Designing a minibinder against acyl-CoA thioesterase

Target, acyl-CoA thioesterase: MSRLETVTEIAVRYAETDRMGVVHHSVYPVYFEVGRTDFFEQHLVHYDRMEQAGLMAPVIELQLQVEGAATYGDVLRLRTFPLWLKGVRLAMGYELHPRGSDVVLATGSTTHALLGPDRRPVHPRRFAELYGKLKEVFGE

Starting binder: GLQEQEDRVDEIYEQAQELEKKAAAAGSEGGIPPAEAMSRALDYIDQLYDIMDESRDPKLKRRIAKIILKIAKKMGDNLNVAYVKEMLQ

In silico complex, binder last:
Amino acid sequence: MSRLETVTEIAVRYAETDRMGVVHHSVYPVYFEVGRTDFFEQHLVHYDRMEQAGLMAPVIELQLQVEGAATYGDVLRLRTFPLWLKGVRLAMGYELHPRGSDVVLATGSTTHALLGPDRRPVHPRRFAELYGKLKEVFGE
Amino acid sequence: GLQEQEDRVDEIYEQAQELEKKAAAAGSEGGIPPAEAMSRALDYIDQLYDIMDESRDPKLKRRIAKIILKIAKKMGDNLNVAYVKEMLQ
Repeated sequence: MSRLETVTEIAVRYAETDRMGVVHHSVYPVYFEVGRTDFFEQHLVHYDRMEQAGLMAPVIELQLQVEGAATYGDVLRLRTFPLWLKGVRLAMGYELHPRGSDVVLATGSTTHALLGPDRRPVHPRRFAELYGKLKEVFGE
Repeated sequence: GLQEQEDRVDEIYEQAQELEKKAAAAGSEGGIPPAEAMSRALDYIDQLYDIMDESRDPKLKRRIAKIILKIAKKMGDNLNVAYVKEMLQ
């Protein structure tokens, strides 16, 4: 069964490139954040309730593999998809391509802690509707 | 029933203890990498949370929480340690 995914278009900005004209590796997590935000806005019906409840999902682990160069003037397509949901953690995956091409420019993943309004870890099972939807999104 | 739930908890805990032995042997024959061990431990912990939610017995719920705490501490999982300690207070 195919996993859910969101495709986000990203136009590379001049400020994002180094003096070689190549997107600096430190920029890719920002692209990932854009894609992750789009993904949850598109697929998580109660995403605004998560924010309103004060739930946070900060990144606690980042993995990045740069496979090819992206340069100023490129338009990129970022595929963002769920990897797993395990208790007080979830993980997202990312795959970056030039628009109109299947060439892989970068791949990556982020692992997130789930924190409550007091900034302490929380298992989402405490929010039955949200937890049900999260399980559905992650294919569980 | 209660006995089935207790048997499932015992089985999961035994599997987690065996996993800890394999993680301690990382780099040796029969060992596994720490990242893989953590991933498997998180799966066991989530199964234990599921049983806790199914149970109507407060004593079993508390026993499960203590088992999760032991597993999380052995694996260096500070997030589950913090969450479960608060449950147990």

All structures and binding effects described here are computed predictions, not measurements.

Problem: Round 1 makes the swaps L42→M + D77→F, in the binder's second helix and a loop. How does the variant compare with the starting design?

Solution: Predicted binding is sharply reduced. L42 packs against the target's K86 and R89, and D77 forms a salt bridge with that same arginine. Phenylalanine cannot supply the negative charge, and methionine changes the shape of the packing. Either could be responsible, and the variant has no reliable placement on the target to inspect. The starting design remains the running best.

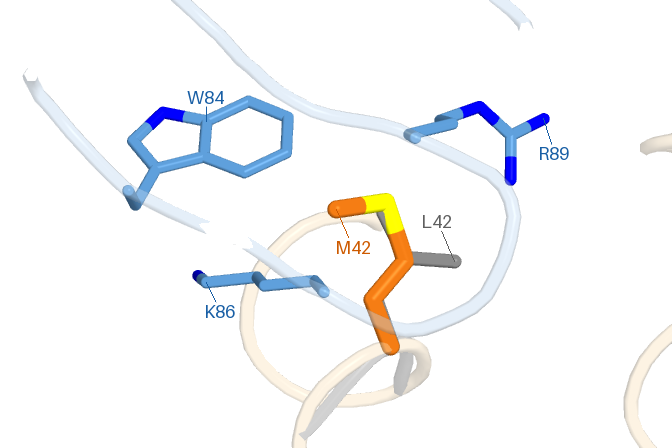
L42→M overlaid on the earlier pose beside W84, K86 and R89, with the old side chain gray, the new one orange and target residues blue. Throughout, dashed lines are the polar contacts of just the one model drawn; the text counts only contacts that most of the models share.

Problem: What does S39→Q + L79→S, in the binder's second and fourth helices, do in round 2?

Solution: The pair is predicted to impair binding severely, and is dropped. S39 hydrogen-bonds to the target's K86, while L79 lies against its V88, R89, A113 and P121. A small, polar serine would cover little of that largely nonpolar patch. This is a plausible cause, but the variant's position is uncertain and the longer glutamine may contribute.

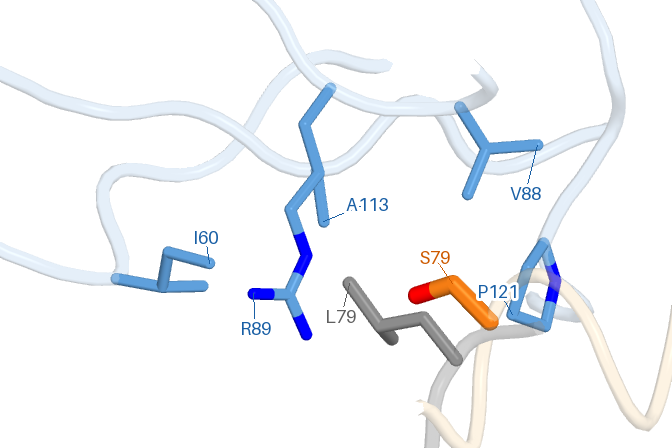
L79→S with target residues I60, V88, R89, A113 and P121.

Problem: Round 3 tries L79→Y alone. How does an aromatic ring fare here?

Solution: Predicted binding is again greatly reduced, this time by a single swap. No dependable bound arrangement emerges. The patch around the target's V88 and P121 probably suits leucine's compact branch better than a long, rigid ring with a polar tip. L79 stays.

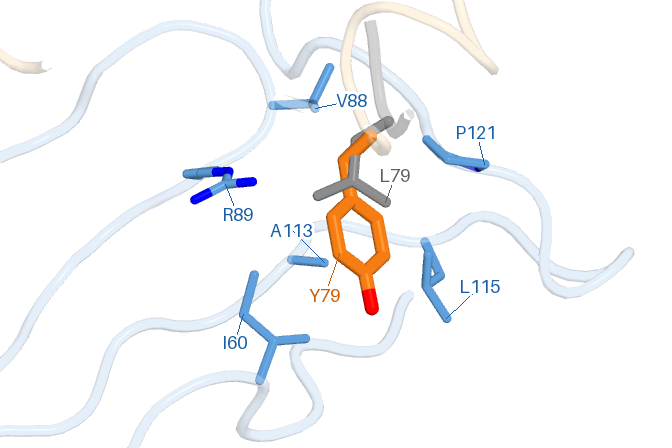
L79→Y near the target's I60, V88, R89, A113, L115 and P121.

Problem: In round 4, what follows from D77→S + L79→E, which moves a negative charge from the binder's loop into its fourth helix?

Solution: Predicted binding is heavily reduced, and neither swap is kept. Serine gives up the charge that pairs with the target's R89, and glutamate brings a charge to where leucine makes nonpolar contact. Both look costly, though the complex is too uncertain to separate them.

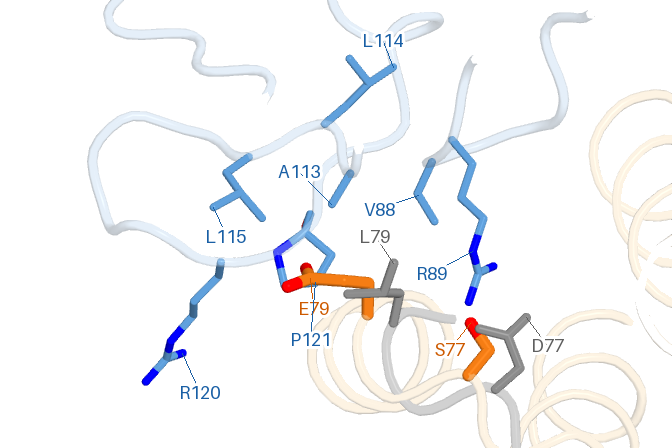
L79→E + D77→S overlaid on the earlier pose, with target residues including V88, R89, A113 and P121.

Problem: Round 5 brings A35→K + E86→D, in the second and fourth helices. What is the effect?

Solution: Predicted binding is improved. A35 has no lasting contact with the target, whereas K35 reaches its E61 to form a salt bridge. The binder's E86 pairs with the target's R120 but also sits near the like-charged D118. The shorter D86 keeps the pairing without that close approach. Added attraction, eased repulsion or both may explain the gain, and the two swaps enter the running best.

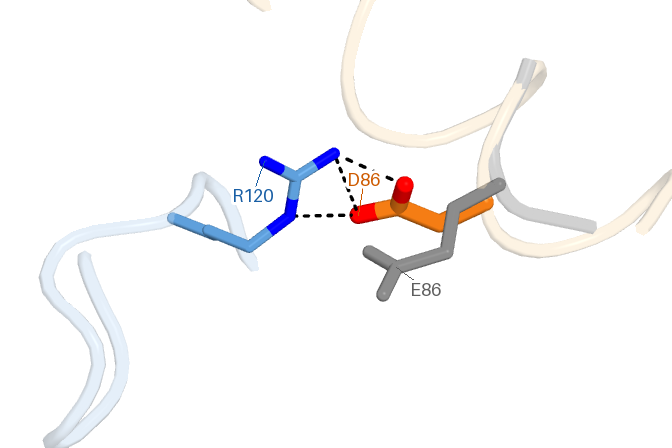
E86→D beside the target's R120.

Problem: What does a hydroxyl add in round 6, with A82→S in the fourth helix?

Solution: Predicted binding is essentially unchanged. Like alanine, serine rests against the target's P121, and it adds a hydrogen bond to R120. That bond may only repay the cost of taking both groups away from water. The running best keeps A82.

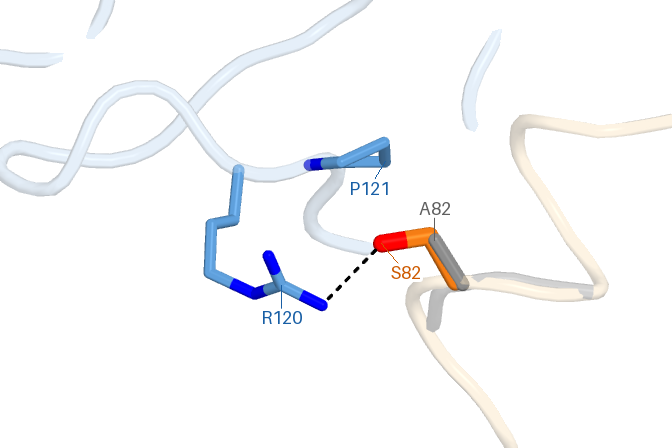
A82→S with the target's R120 and P121.

Problem: Round 7 tries A82→I at the same position. How does it compare?

Solution: This swap is predicted to improve binding, and it is carried forward. The partner is still the target's P121, but isoleucine offers more hydrocarbon to lay against the proline ring. Taken with the serine result, this suggests that the position rewards nonpolar surface more than hydrogen bonding.

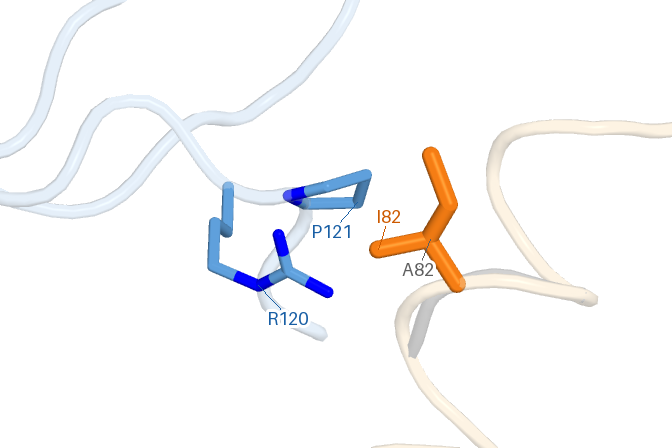
A82→I with the target's R120 and P121.

Problem: Does the placement of a side-chain branch matter? Round 8 makes L42→I in the second helix.

Solution: Predicted binding is improved, so I42 joins the running best. It packs against the target's K86 and R89 just as leucine does, and the differences lie elsewhere. The binder's Y49 gains contact with the target's G87, and I82 with R120. Meanwhile S39 loses its hydrogen bonding to K86, and D43 stops packing against that lysine but keeps its salt bridge. The new shape may seat the binder a little differently, though the contacts do not establish why the trade pays.

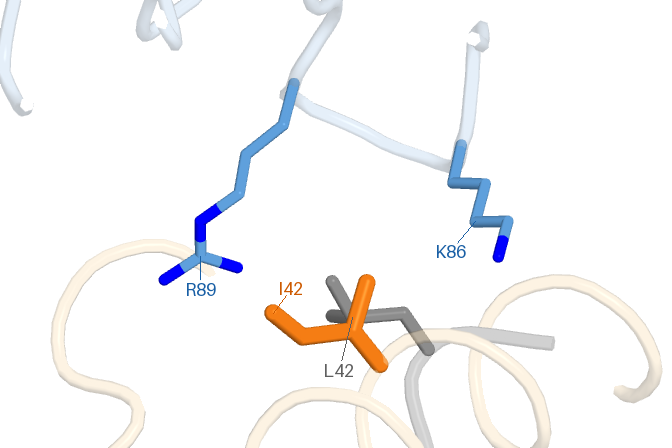
L42→I against the target's K86 and R89.

Problem: What happens in round 9 with L79→S + Y83→F, both in the fourth helix?

Solution: A large reduction in binding is predicted, with no trustworthy pose, and the running best stands. Y83 lies along the target loop residues V88, P121, V122 and H123. Phenylalanine keeps the ring and loses only the hydroxyl, whereas serine removes most of leucine's packing surface. Position 79 is the likelier cause, but Y83→F is not tested alone.

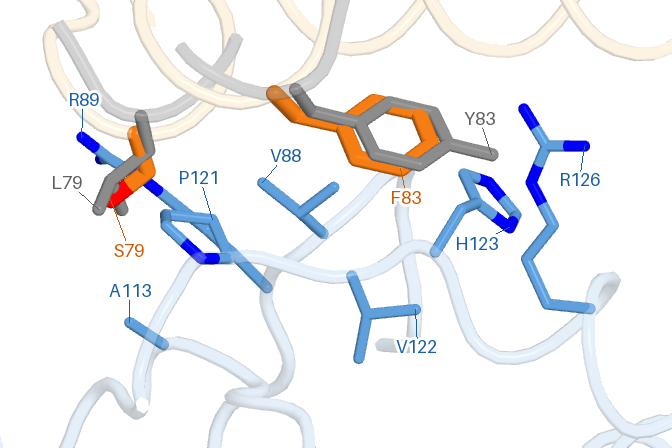
Y83→F + L79→S with target residues including V88, R89, P121, V122 and H123.

Problem: Round 10 changes neighbors in that helix, L79→M + N80→Y. What is the result?

Solution: Predicted binding is strongly reduced, and both swaps are set aside. N80 only grazes the target's V88 and R89, and tyrosine adds considerable bulk there. Methionine stays nonpolar but lacks leucine's branch. Crowding or a poorer fit could be the reason, but the variant cannot be placed well enough to tell.

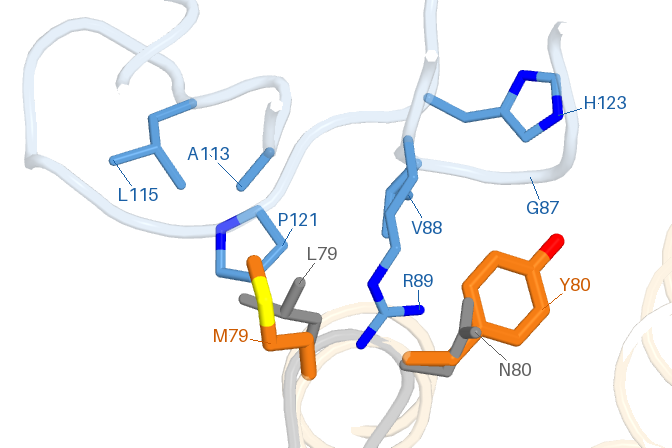
L79→M + N80→Y with target residues including G87, V88, R89, A113 and P121.

Problem: How does D43→E + D53→R, along the second helix, perform in round 11?

Solution: These swaps are predicted to impair binding greatly and are not retained. D43 forms a salt bridge with the target's K86, and D53 with its R125. Glutamate preserves the charge at 43, while arginine at 53 would face another positive group. The reversal is the natural suspect, although it is not isolated and the variant's binding mode is unresolved.

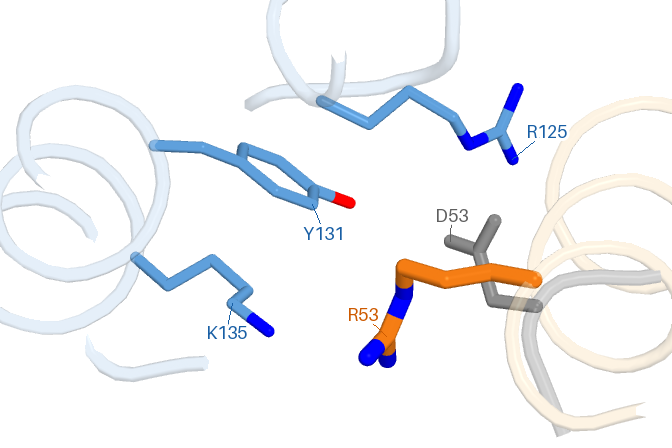
D53→R overlaid on the earlier pose near the target's R125, Y131 and K135.

Problem: Round 12 removes a charge from the first helix with D10→N. Does it register?

Solution: Predicted binding stays about the same. Neither side chain makes sustained contact with the target, which probably explains the indifference. D10 is retained.

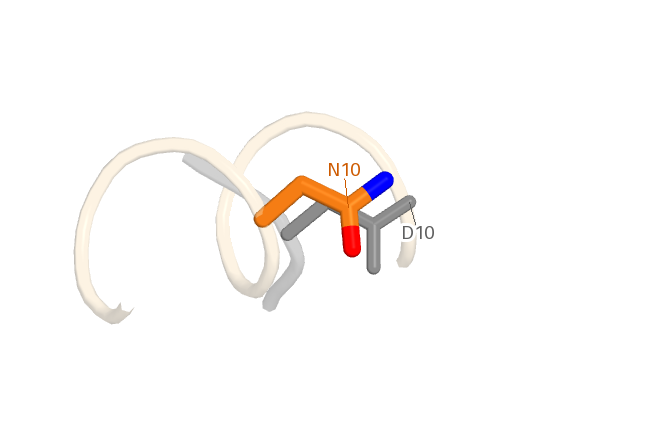
D10→N, with no target residue close enough to draw.

Problem: What about A25→P, also in the first helix, in round 13?

Solution: Predicted binding is virtually unchanged, and A25 stays. Proline can disrupt a helix, yet it seems tolerated here, where neither residue engages the target. The binder's D43 regains its packing against the target's K86, with no clear benefit.

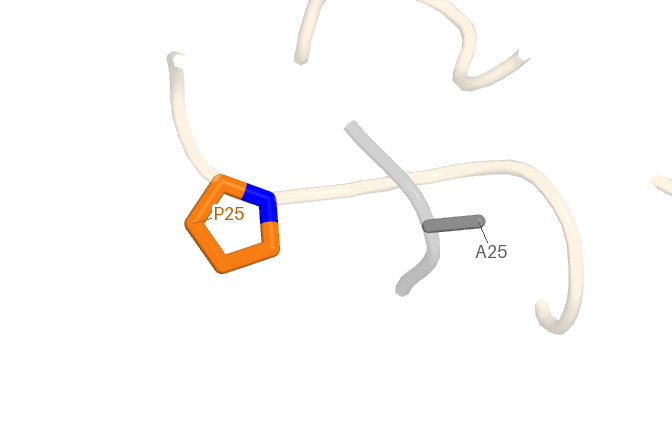
A25→P with the old binder overlaid on the new pose and no target residue close enough to draw.

Problem: Round 14 places amides in the second helix with D50→N + M52→Q. How does the design respond?

Solution: Predicted binding is improved, and both swaps pass into the running best. Neither original residue has a persistent target contact. Now Q52 hydrogen-bonds to the target's R125, and N50 brushes its Y131. Glutamine's carbonyl is a good partner for arginine, so the new bond may help, but the credit belongs to the pair.

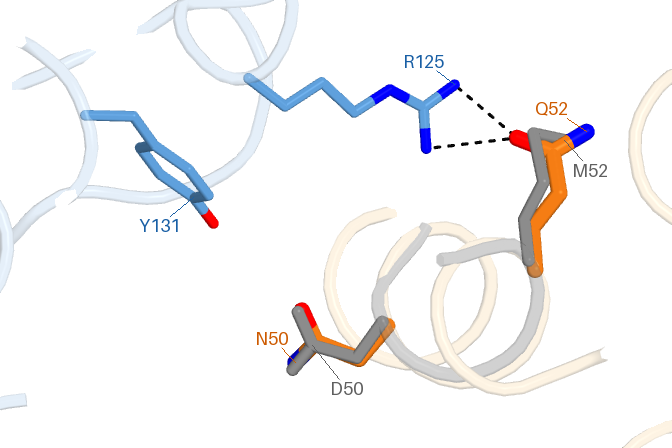
M52→Q + D50→N with the target's R125 and Y131.

Problem: What comes of K35→I + I42→W, both in the second helix, in round 15?

Solution: Predicted binding is reduced by a wide margin, so K35 and I42 stay. I35 loses the salt bridge to the target's E61. W42 still packs against the target's K86 and R89 and also reaches W84, but the extra contact does not rescue the variant. The missing charge, the bulky ring or both may be at fault.

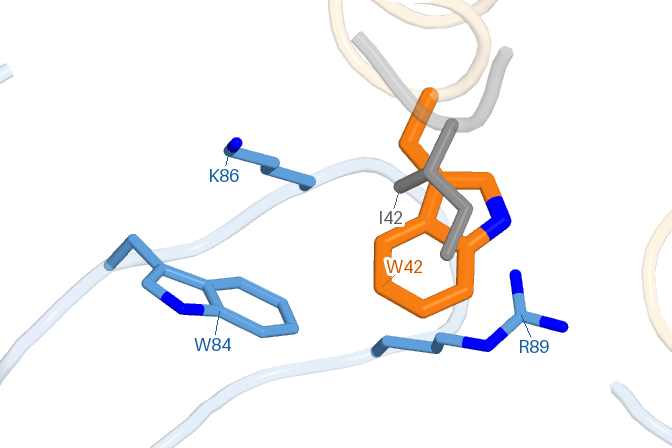
I42→W with the target's W84, K86 and R89.

Problem: Round 16 tries Y83→G in the fourth helix. What does removing this side chain do?

Solution: It is predicted to impair binding drastically, and no convincing complex results. Glycine leaves nothing to cover the target's V88, P121, V122 and H123, and its flexibility may also loosen the helix. Y83 is kept.

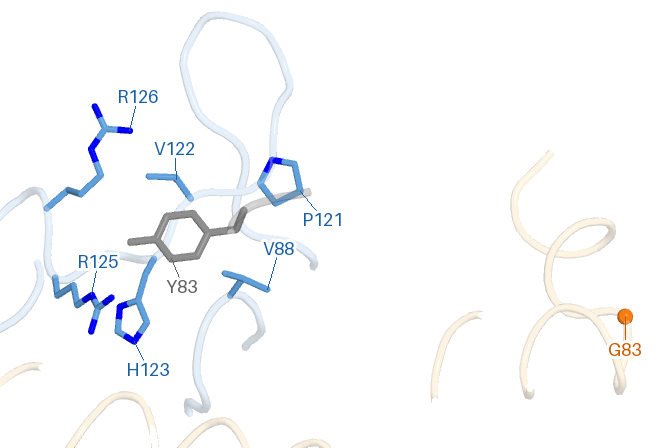
Y83→G overlaid on the earlier pose, with target residues including V88, P121, V122 and H123.

The best design overall comes from round 14 and carries A35→K + L42→I + D50→N + M52→Q + A82→I + E86→D. Its predicted binding is greatly improved over the start, and its interface is modelled with confidence.

Final binder: GLQEQEDRVDEIYEQAQELEKKAAAAGSEGGIPPKEAMSRAIDYIDQLYNIQDESRDPKLKRRIAKIILKIAKKMGDNLNVIYVKDMLQ

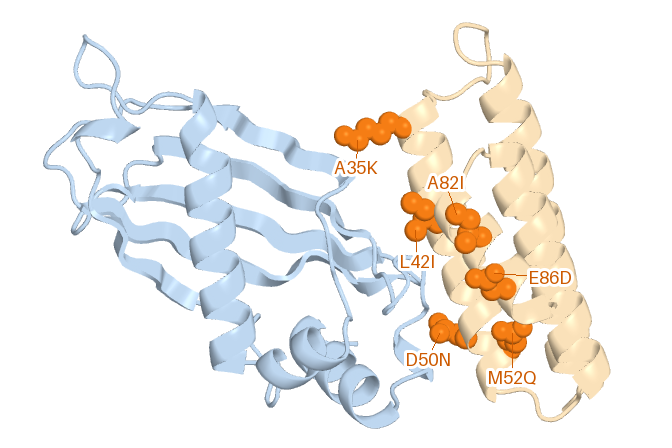
The final complex, with the target pale blue, the binder pale orange and side chains that differ from the start as orange spheres.

Against this target, the predictions favor a well-fitted nonpolar face on the binder's fourth helix. Leucine at 79 meets the target's R89, A113 and P121, isoleucine at 82 covers R120 and P121, and tyrosine at 83 lies along V88 and P121 to H123. On the second helix, isoleucine at 42 suits the hydrocarbon stems of the target's K86 and R89, while Y49 rests on its G87, H123 and R125.

Around this packing, the favored design matches the target's charges. Binder aspartates at 43, 53, 77 and 86 pair with the target's K86, R125, R89 and R120, respectively, and lysine at 35 pairs with its E61. The binder's D46 hydrogen-bonds to the target's G87 backbone, and Q52 to R125.

The predictions argue most clearly against stripping away Y83 or replacing L79, since every variant without that leucine fares far worse. On evidence from paired swaps only, they also discourage removing the charges at 35 and 77, reversing the one at 53, or adding large rings at 42 and 80.